# A nanobody against a HicB-like antitoxin

The surface this nanobody covers has two characters. On one side, a strand and its neighbouring loops meet the start of a helix in a patch rich in acidic side chains. Farther along, that helix presents alanine, leucine and tyrosines. The target is a HicB-like antitoxin domain-containing protein from the Terrabacteria group.

Target sequence: MRRFAVVLTPDLQDGGYVVTVPSLPGCVTEGDTVEEALANAKDAIALYLQYLNDKGEVPPLDPQSIVATVEVD

Starting nanobody: QVQLQESGGGLVAAGGSLRLSCAASGNFFFLLRMGWYRQAPGKERELVASITASGSTDYADSVKGRFTISRDNAKNTVYLAMASLKPEDTAVYYCAASRRPSGSSRGSSERGYHYWGQGTQVTVSS

Here is the predicted structure of the unmutated complex.
């Protein structure tokens, strides 16, 4: 079992959430609820990992991501 | 980020066949659920067929048994094979793509599709 950090950003125009996967560039999905967005993210990640495997590429290791905020003026 | 371009439309006699193609630009076609919509003059745009990233298909009742959606991930292309065409199939056909790889919780809603082509005209004469 591998873990991937995901970031859910509310879609203020269409509602729901856009999901990005920091360790997998271009892996983007969405859902109407947090639960649905996470389920769709699992599907997208699985497809992305299969794509990397089919190309003979090694998928990223679990990077133990840290989420932080910083202030700017 | 994803650009879609339809081709293969045209004029065809009733009972005839056409095959539409939709080429997708970009590196991540394999994550997309693809769909074909159509819009006849004066009517709302309607879903004709969809195909998930993994290849599962769904069809509008009006086209079941006559139309077949398929995809070729190596060519970044989705197809709509249309057979037994009827005058009521006359419409502009649009290729659409969703960032949701599997079936849509939004049903046939256009809001579940994020990228759209310019459309290709299909005209079926009597």
């Amino acid at each position: 079992m591998r873990r991937f950090a995901v970031v859910l950003t509310p879609d203020l125009q269409d509602g729901g959430y856009v999901v990005t996967v920091p360790s997998l560039p271009g892996c983007v999905t969405e859902g109407d609820t947090v639960e649905e967005a996470l389920a769709n993210a699992k599907d997208a990640i699985a497809l992305y990992l299969q794509y990397l495997n089919d190309k003979g590429e090694v998928p990223p290791l679990d990077p133990q991501s840290i989420v932080a905020t910083v202030e700017v003026d | 980020q994803v650009q879609l371009q339809e081709s293969g439309g045209g004029l065809v006699a009733a009972g005839g066949s056409l095959r539409l193609s939709c080429a997708a630009s970009g590196n991540f076609f394999f994550l997309l659920r693809m769909g074909w919509y159509r819009q006849a003059p004066g009517k709302e745009r309607e879903l004709v067929a969809s195909i998930t990233a993994s290849g599962s298909t769904d069809y509008a009742d009006s086209v079941k048994g006559r139309f077949t959606i398929s995809r070729d991930n190596a060519k970044n292309t989705v197809y709509l094979a249309m057979a037994s065409l009827k005058p009521e199939d006359t419409a502009v056909y649009y290729c659409a793509a969703s960032r949701r790889p599997s079936g849509s919780s939004r049903g046939s809603s256009e809001r579940g599709y994020h990228y759209w082509g310019q459309g290709t005209q299909v005209t079926v004469s009597s």

All structures and binding outcomes here are computed, not measured. Numbering runs sequentially along each chain, without an antibody numbering scheme, and edits always belong to the binder.

At the start, the binder's CDR1 lays F28, F30 and L31 over a patch formed by target G26, A44, L47, Y48 and Y51. CDR3 faces the acidic side, with R100 reaching target E30, D32 and E36. Each step edits the current lead and is compared with it.

## The strand and the helix face

What happens when CDR3 takes R99K and S104G? Computed binding goes up, and both edits are carried forward. K99 keeps the hydrogen bond to target T29, a backbone interaction that needs no particular side chain. G104 just brushes target E36, where serine had no steady contact. Binder A53 and P101 also gain packing on target L47 and D43 respectively, so glycine may help the loop settle, though neither edit is tested alone.

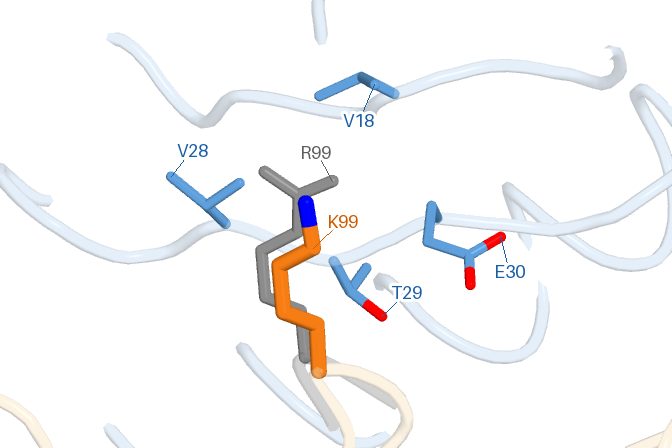
R99K near target V18, V28, T29 and E30, with the old side chain gray, the new one orange and the target's residues blue. In every panel, a dashed line is a polar contact in that particular model; only those that persist from model to model count as bonds in the text.

How does the lead respond to L31E and R106W? The modelled interface deteriorates sharply, and no reliable pose emerges. Binder L31 had rested on target A44 and L47, an awkward place for a charge, while R106 had formed a salt bridge with target D32 that tryptophan cannot make. Either change could be responsible.

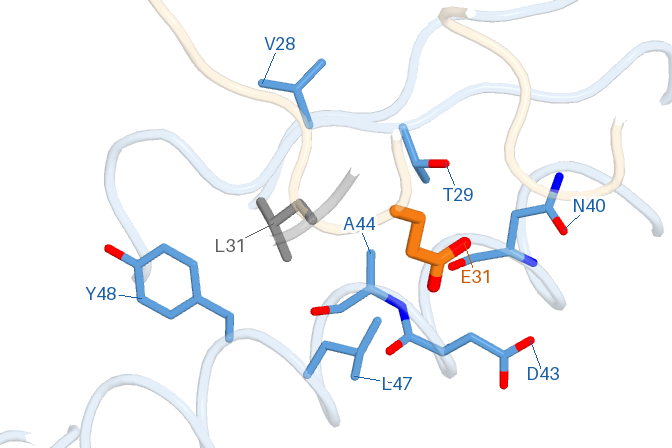
L31E, with target residues including A44, L47 and Y48.

And F30E in CDR1, with A53W in CDR2? Computed binding goes down. The phenylalanine had covered target L47, Y48 and Y51, whereas the glutamate finds no lasting contact. W53 still touches target L47, but binder L31 loses its packing as CDR1 shifts. This greasy face probably suits a ring better than a carboxylate.

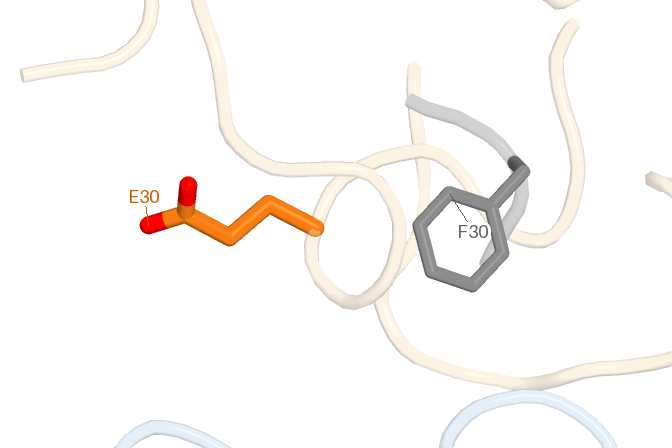
F30E, with the old binder laid onto the new pose and no target residue close enough to draw.

## CDR3 along the acidic patch

What do S102R and G104D bring? The modelled interface deteriorates. R102 forms a salt bridge with target D43, which serine only grazed, but D104 puts a negative charge beside target E36. That repulsion may outweigh the new attraction.

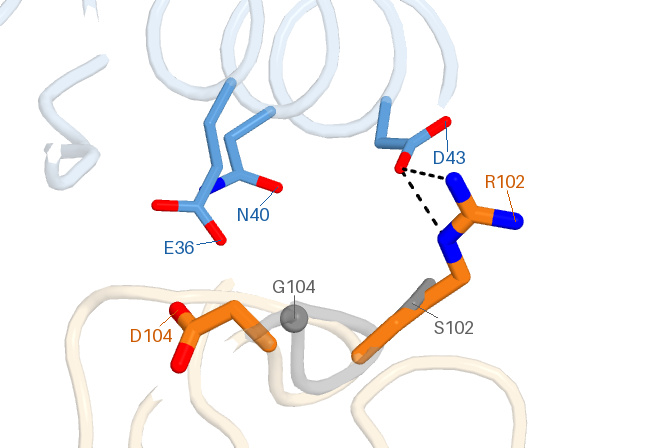
S102R and G104D beside target E36, N40 and D43.

Where do K99R and R106Y take the design? Computed binding falls. R99 retains the backbone bond to target T29 and adds packing on V28. Y106 still lies against target D32 but has no charge to pair with it. A neutral ring may suit that spot poorly, although the two effects cannot be separated.

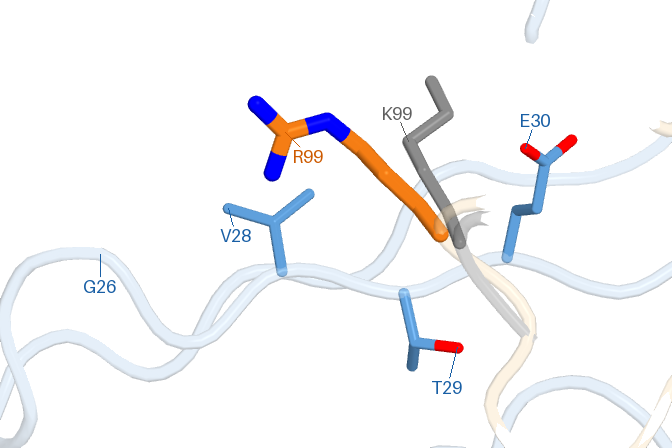
K99R near target G26, V28, T29 and E30.

## CDR1 and the middle of CDR3

Suppose we make F30M and R100K: what follows? Computed binding drops steeply, with no dependable pose. Both edits look conservative, yet methionine lacks the flat ring that covered the target's tyrosines, and lysine lacks the broad guanidinium group that engaged target E30, D32 and E36. Hydrophobicity and charge alone may not be enough.

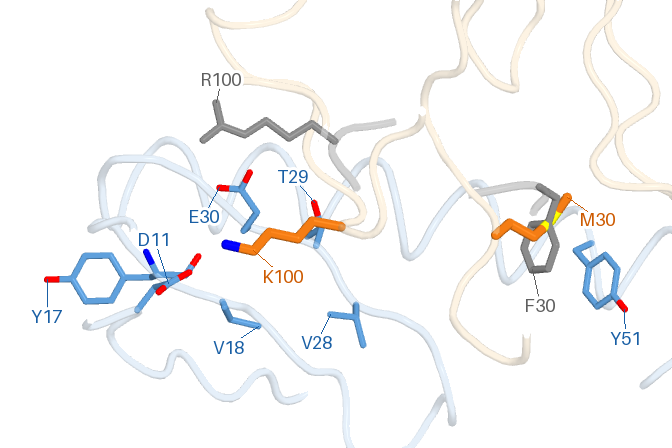
R100K and F30M laid onto the earlier design's pose, with target residues including T29, E30 and Y51.

What about L31I with R100Q? The modelled interface deteriorates badly, and the binder cannot be placed with confidence. Glutamine removes the positive charge facing the target's acids. Isoleucine stays hydrophobic but branches closer to the backbone, which could alter the fit against target A44 and L47.

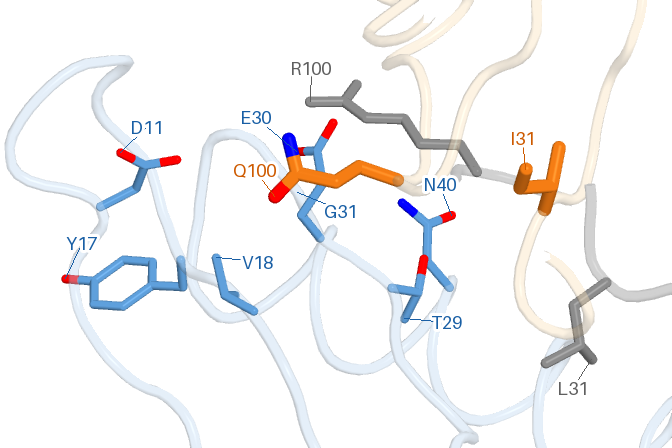
R100Q and L31I laid onto the earlier design's pose, with target residues including E30, G31 and N40.

How does L31I fare alongside F28Q? Computed binding goes far down, again without a trustworthy pose. Binder F28 had packed against target P25, G26 and Y48, a surface that polar glutamine is unlikely to cover as well. L31I is shared with the previous step, which makes it suspect without proving it harmful.

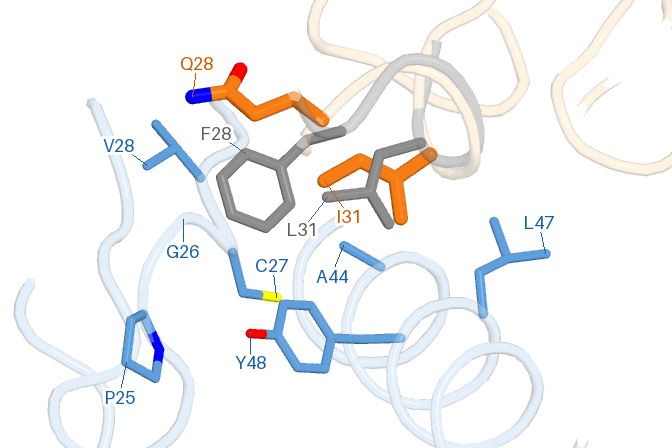
L31I and F28Q, with target residues including P25, G26, A44, L47 and Y48.

What comes of G104P and S105R? The modelled interface deteriorates greatly, leaving no credible pose. Binder S105 had hydrogen bonded to target D32 and E36, with a backbone bond to E36 as well. Arginine has the complementary charge but may be too long for such a close approach, and proline restricts the backbone next door.

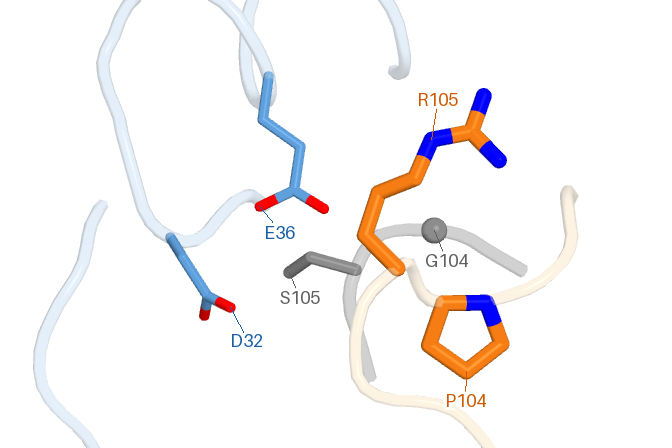
S105R and G104P near target D32 and E36.

And if the edits are R100W and S105F? Computed binding plunges, and the pose is unresolved. Large nonpolar rings replace the groups that supplied salt bridges and hydrogen bonds to target D32 and E36, plausibly leaving those carboxylates covered but without partners.

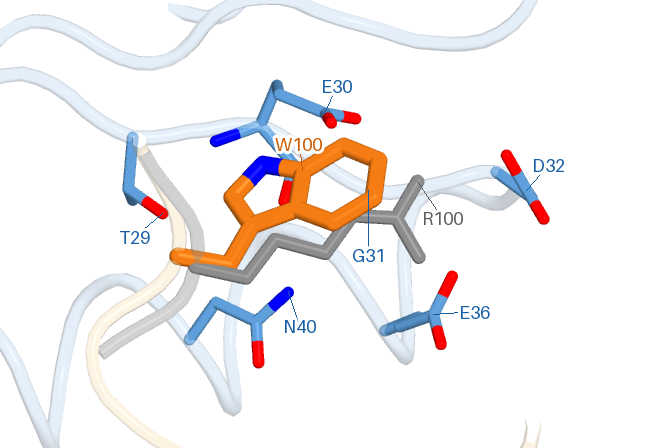
R100W laid onto the earlier design's pose, with target residues including E30, D32 and E36.

## Around target E30, D32 and D14

What happens when K99R is paired with H114N? Computed binding goes up, and this pair joins the lead. R99 keeps its backbone bond to target T29 and now forms a salt bridge with E30. N114 preserves histidine's hydrogen bond to that glutamate without packing against it. K99R made no such bridge alongside R106Y, so the smaller asparagine may be giving arginine room.

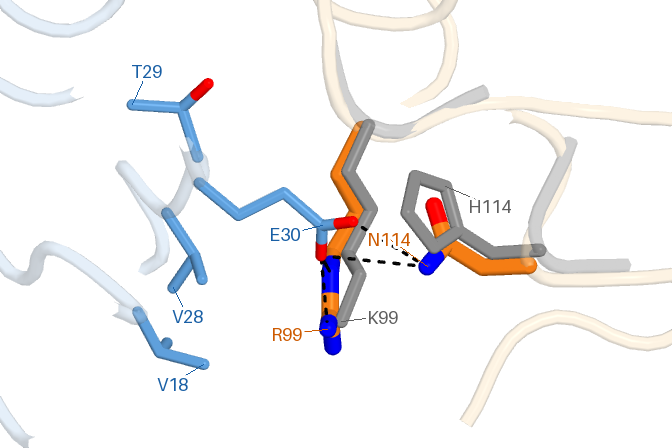
K99R and H114N beside target V18, V28, T29 and E30.

How do R100F and R111K play out? The modelled interface deteriorates markedly. F100 packs on target E30 and G31 as arginine did, but the salt bridges vanish, and binder P101 slips off target A44 and L47. K111 gives up only a faint touch on target D14, so position 100 is the likelier cause.

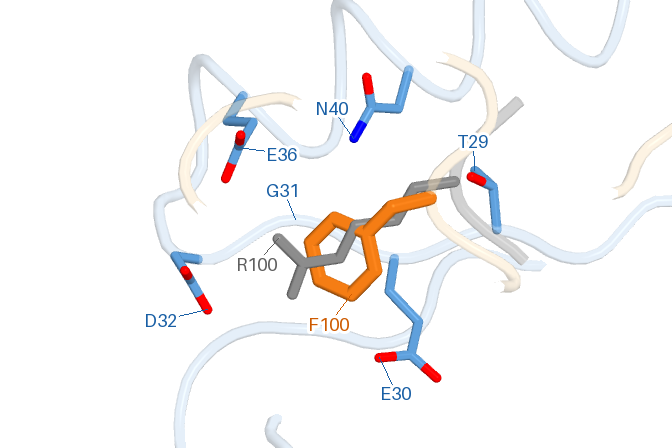
R100F among target residues including E30, G31, D32 and E36.

What is the effect of R106G with Y113W? Computed binding stays about level, and the lead is unchanged. Glycine surrenders the salt bridge to target D32 and a hydrogen bond to the backbone of D14. Neither aromatic residue at binder position 113 holds a steady contact, while P101 regains packing on target D43. Despite its contacts, R106 appears dispensable in this setting.

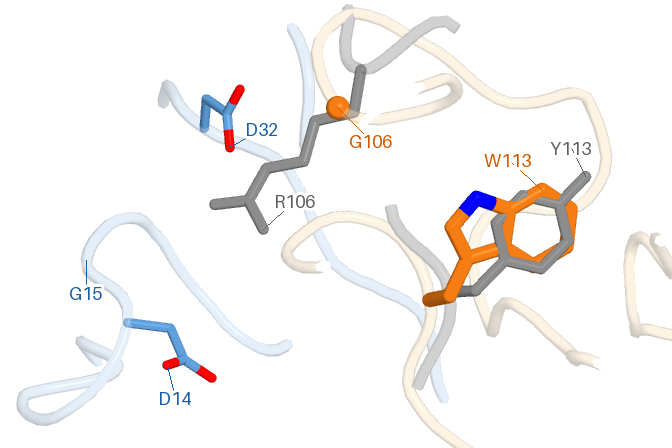
R106G and Y113W, with target D14, G15 and D32.

What do F30L and N114R do? Computed binding goes down a long way. L30 reaches target L47 and Y51 but misses Y48, and binder F28 leaves target P25. R114 abandons target E30 for salt bridges with D11 and D14. These new charge pairs apparently do not make up for what is lost.

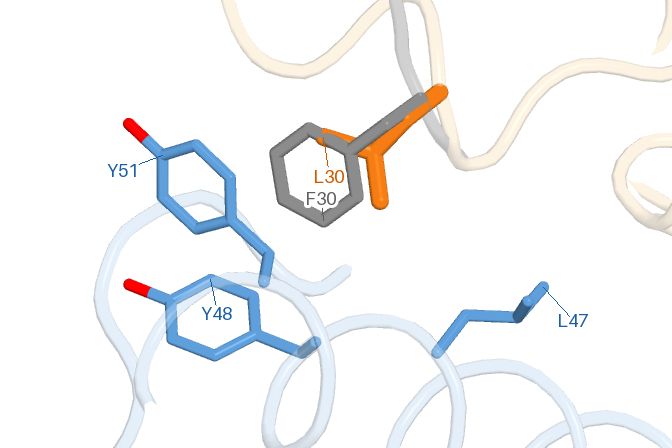
F30L against target L47, Y48 and Y51.

How does R100K fare with G104Y? The modelled interface deteriorates severely. K100 still pairs with target D32 and E36, but loses the bridge to E30 and the packing on G31. Y104 finds no stable partner, and binder S105 and R106 lose hydrogen bonds to target D32 and D14 respectively. Lysine's narrower tip, tyrosine's bulk or both may unsettle the loop.

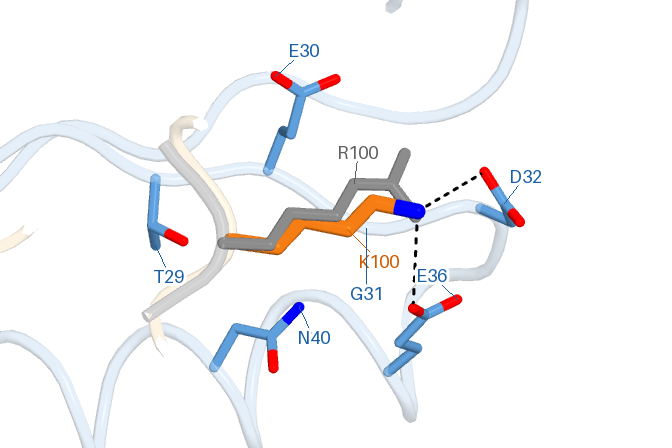
R100K among target residues including E30, G31, D32 and E36.

What follows from R106L and N114H? Computed binding falls heavily. L106 scarcely reaches target D32 and loses arginine's polar contacts, while H114 bonds to and packs on target E30. Since R106G shed the same interactions with little net effect, their loss does not explain this result. Leucine beside an acid, or histidine near binder R99, might contribute.

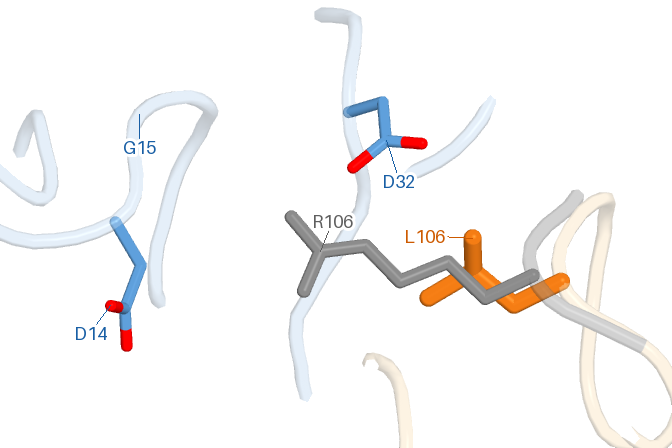
R106L near target D14, G15 and D32.

Where do G104E and R111W lead? The modelled interface deteriorates. W111 trades a marginal contact with target D14 for a hydrogen bond to D32, but binder S105 loses its bonds to target D32 and E36. E104 makes no steady contact and brings negative charge toward an acidic surface. Dislodging the serine probably costs more than the tryptophan adds.

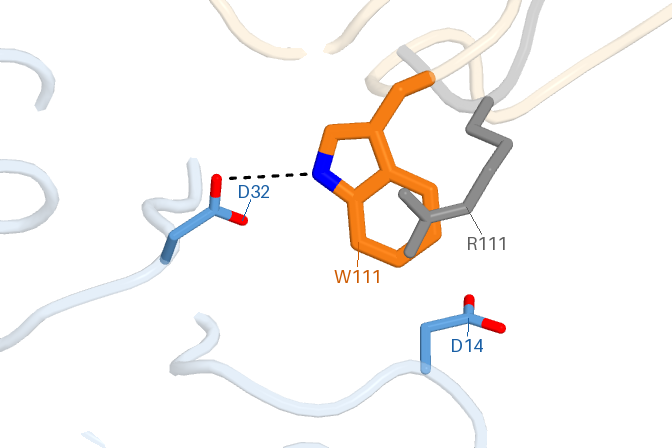
R111W near target D14 and D32.

## The helix around target L47

What results from F28T and P101D? Computed binding goes down. T28 keeps contact with target G26 but no longer reaches P25 or Y48. Where proline sat on target A44 and L47, aspartate only skims L47, and binder F30 also loses that leucine. Both edits strip away nonpolar cover, the likely reason for the decline.

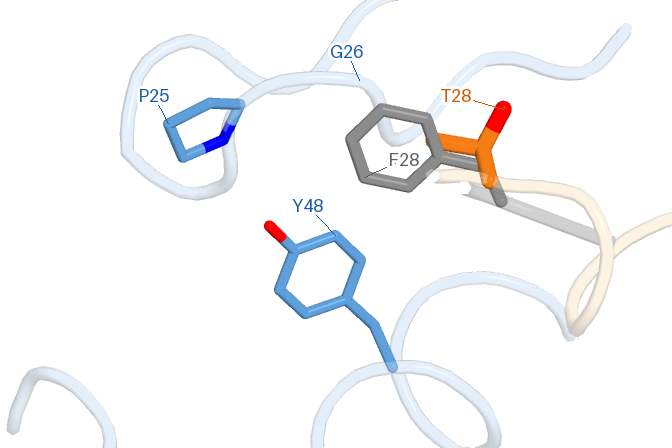
F28T beside target P25, G26 and Y48.

And what of L32Y with S102Y? The modelled interface improves, and both edits are kept. Y102 packs on target D43 and L47, where serine barely reached D43, extending the cover over the helix. Binder position 32 has no steady target contact before or after. Y102 is thus the more evident explanation, though Y32 could act indirectly.

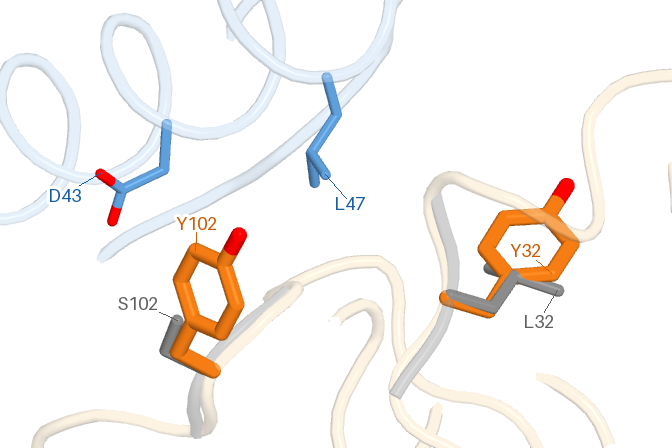
S102Y and L32Y, with target D43 and L47.

## What this target wants

That design is the best overall. It differs from the start by L32Y, S102Y, S104G and H114N, with position 99 back to arginine. Its computed binding is far above the starting design's, and its predicted interface is moderately confident.

Final nanobody: QVQLQESGGGLVAAGGSLRLSCAASGNFFFLYRMGWYRQAPGKERELVASITASGSTDYADSVKGRFTISRDNAKNTVYLAMASLKPEDTAVYYCAASRRPYGGSRGSSERGYNYWGQGTQVTVSS

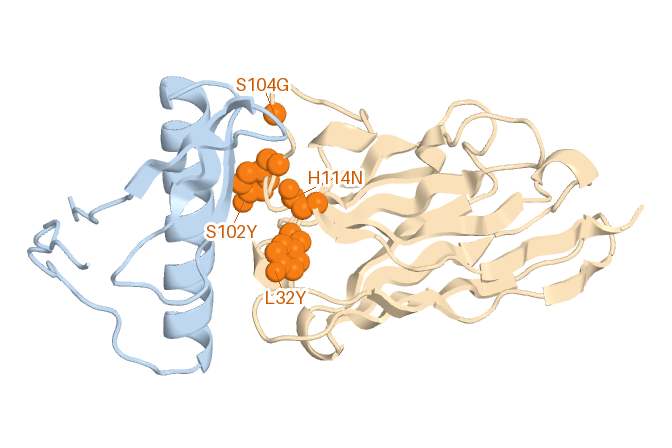
The whole final complex, with the target pale blue, the binder pale orange and side chains that differ from the start as orange spheres.

On the target's nonpolar face, the predictions favor binder F28 and F30 as rings against Y48 and its neighbours, L31 and P101 over A44 and L47, and Y102 across D43 and L47. On the acidic side, they favor arginine at binder position 100, a small hydrogen-bonding serine at 105, glycine at 104, and R99 with N114 at target E30. Position 106 can shed its side chain, though the pairs placing bulky neutral residues there fare poorly.

Because the edits come in pairs, these preferences remain inferences. The predictions argue against acidic or polar replacements over the hydrophobic patch, acids or bulk at binder position 104, and replacing R100, even with lysine. They also give no reason to chase a new salt bridge at the expense of the packing and hydrogen bonds already in place.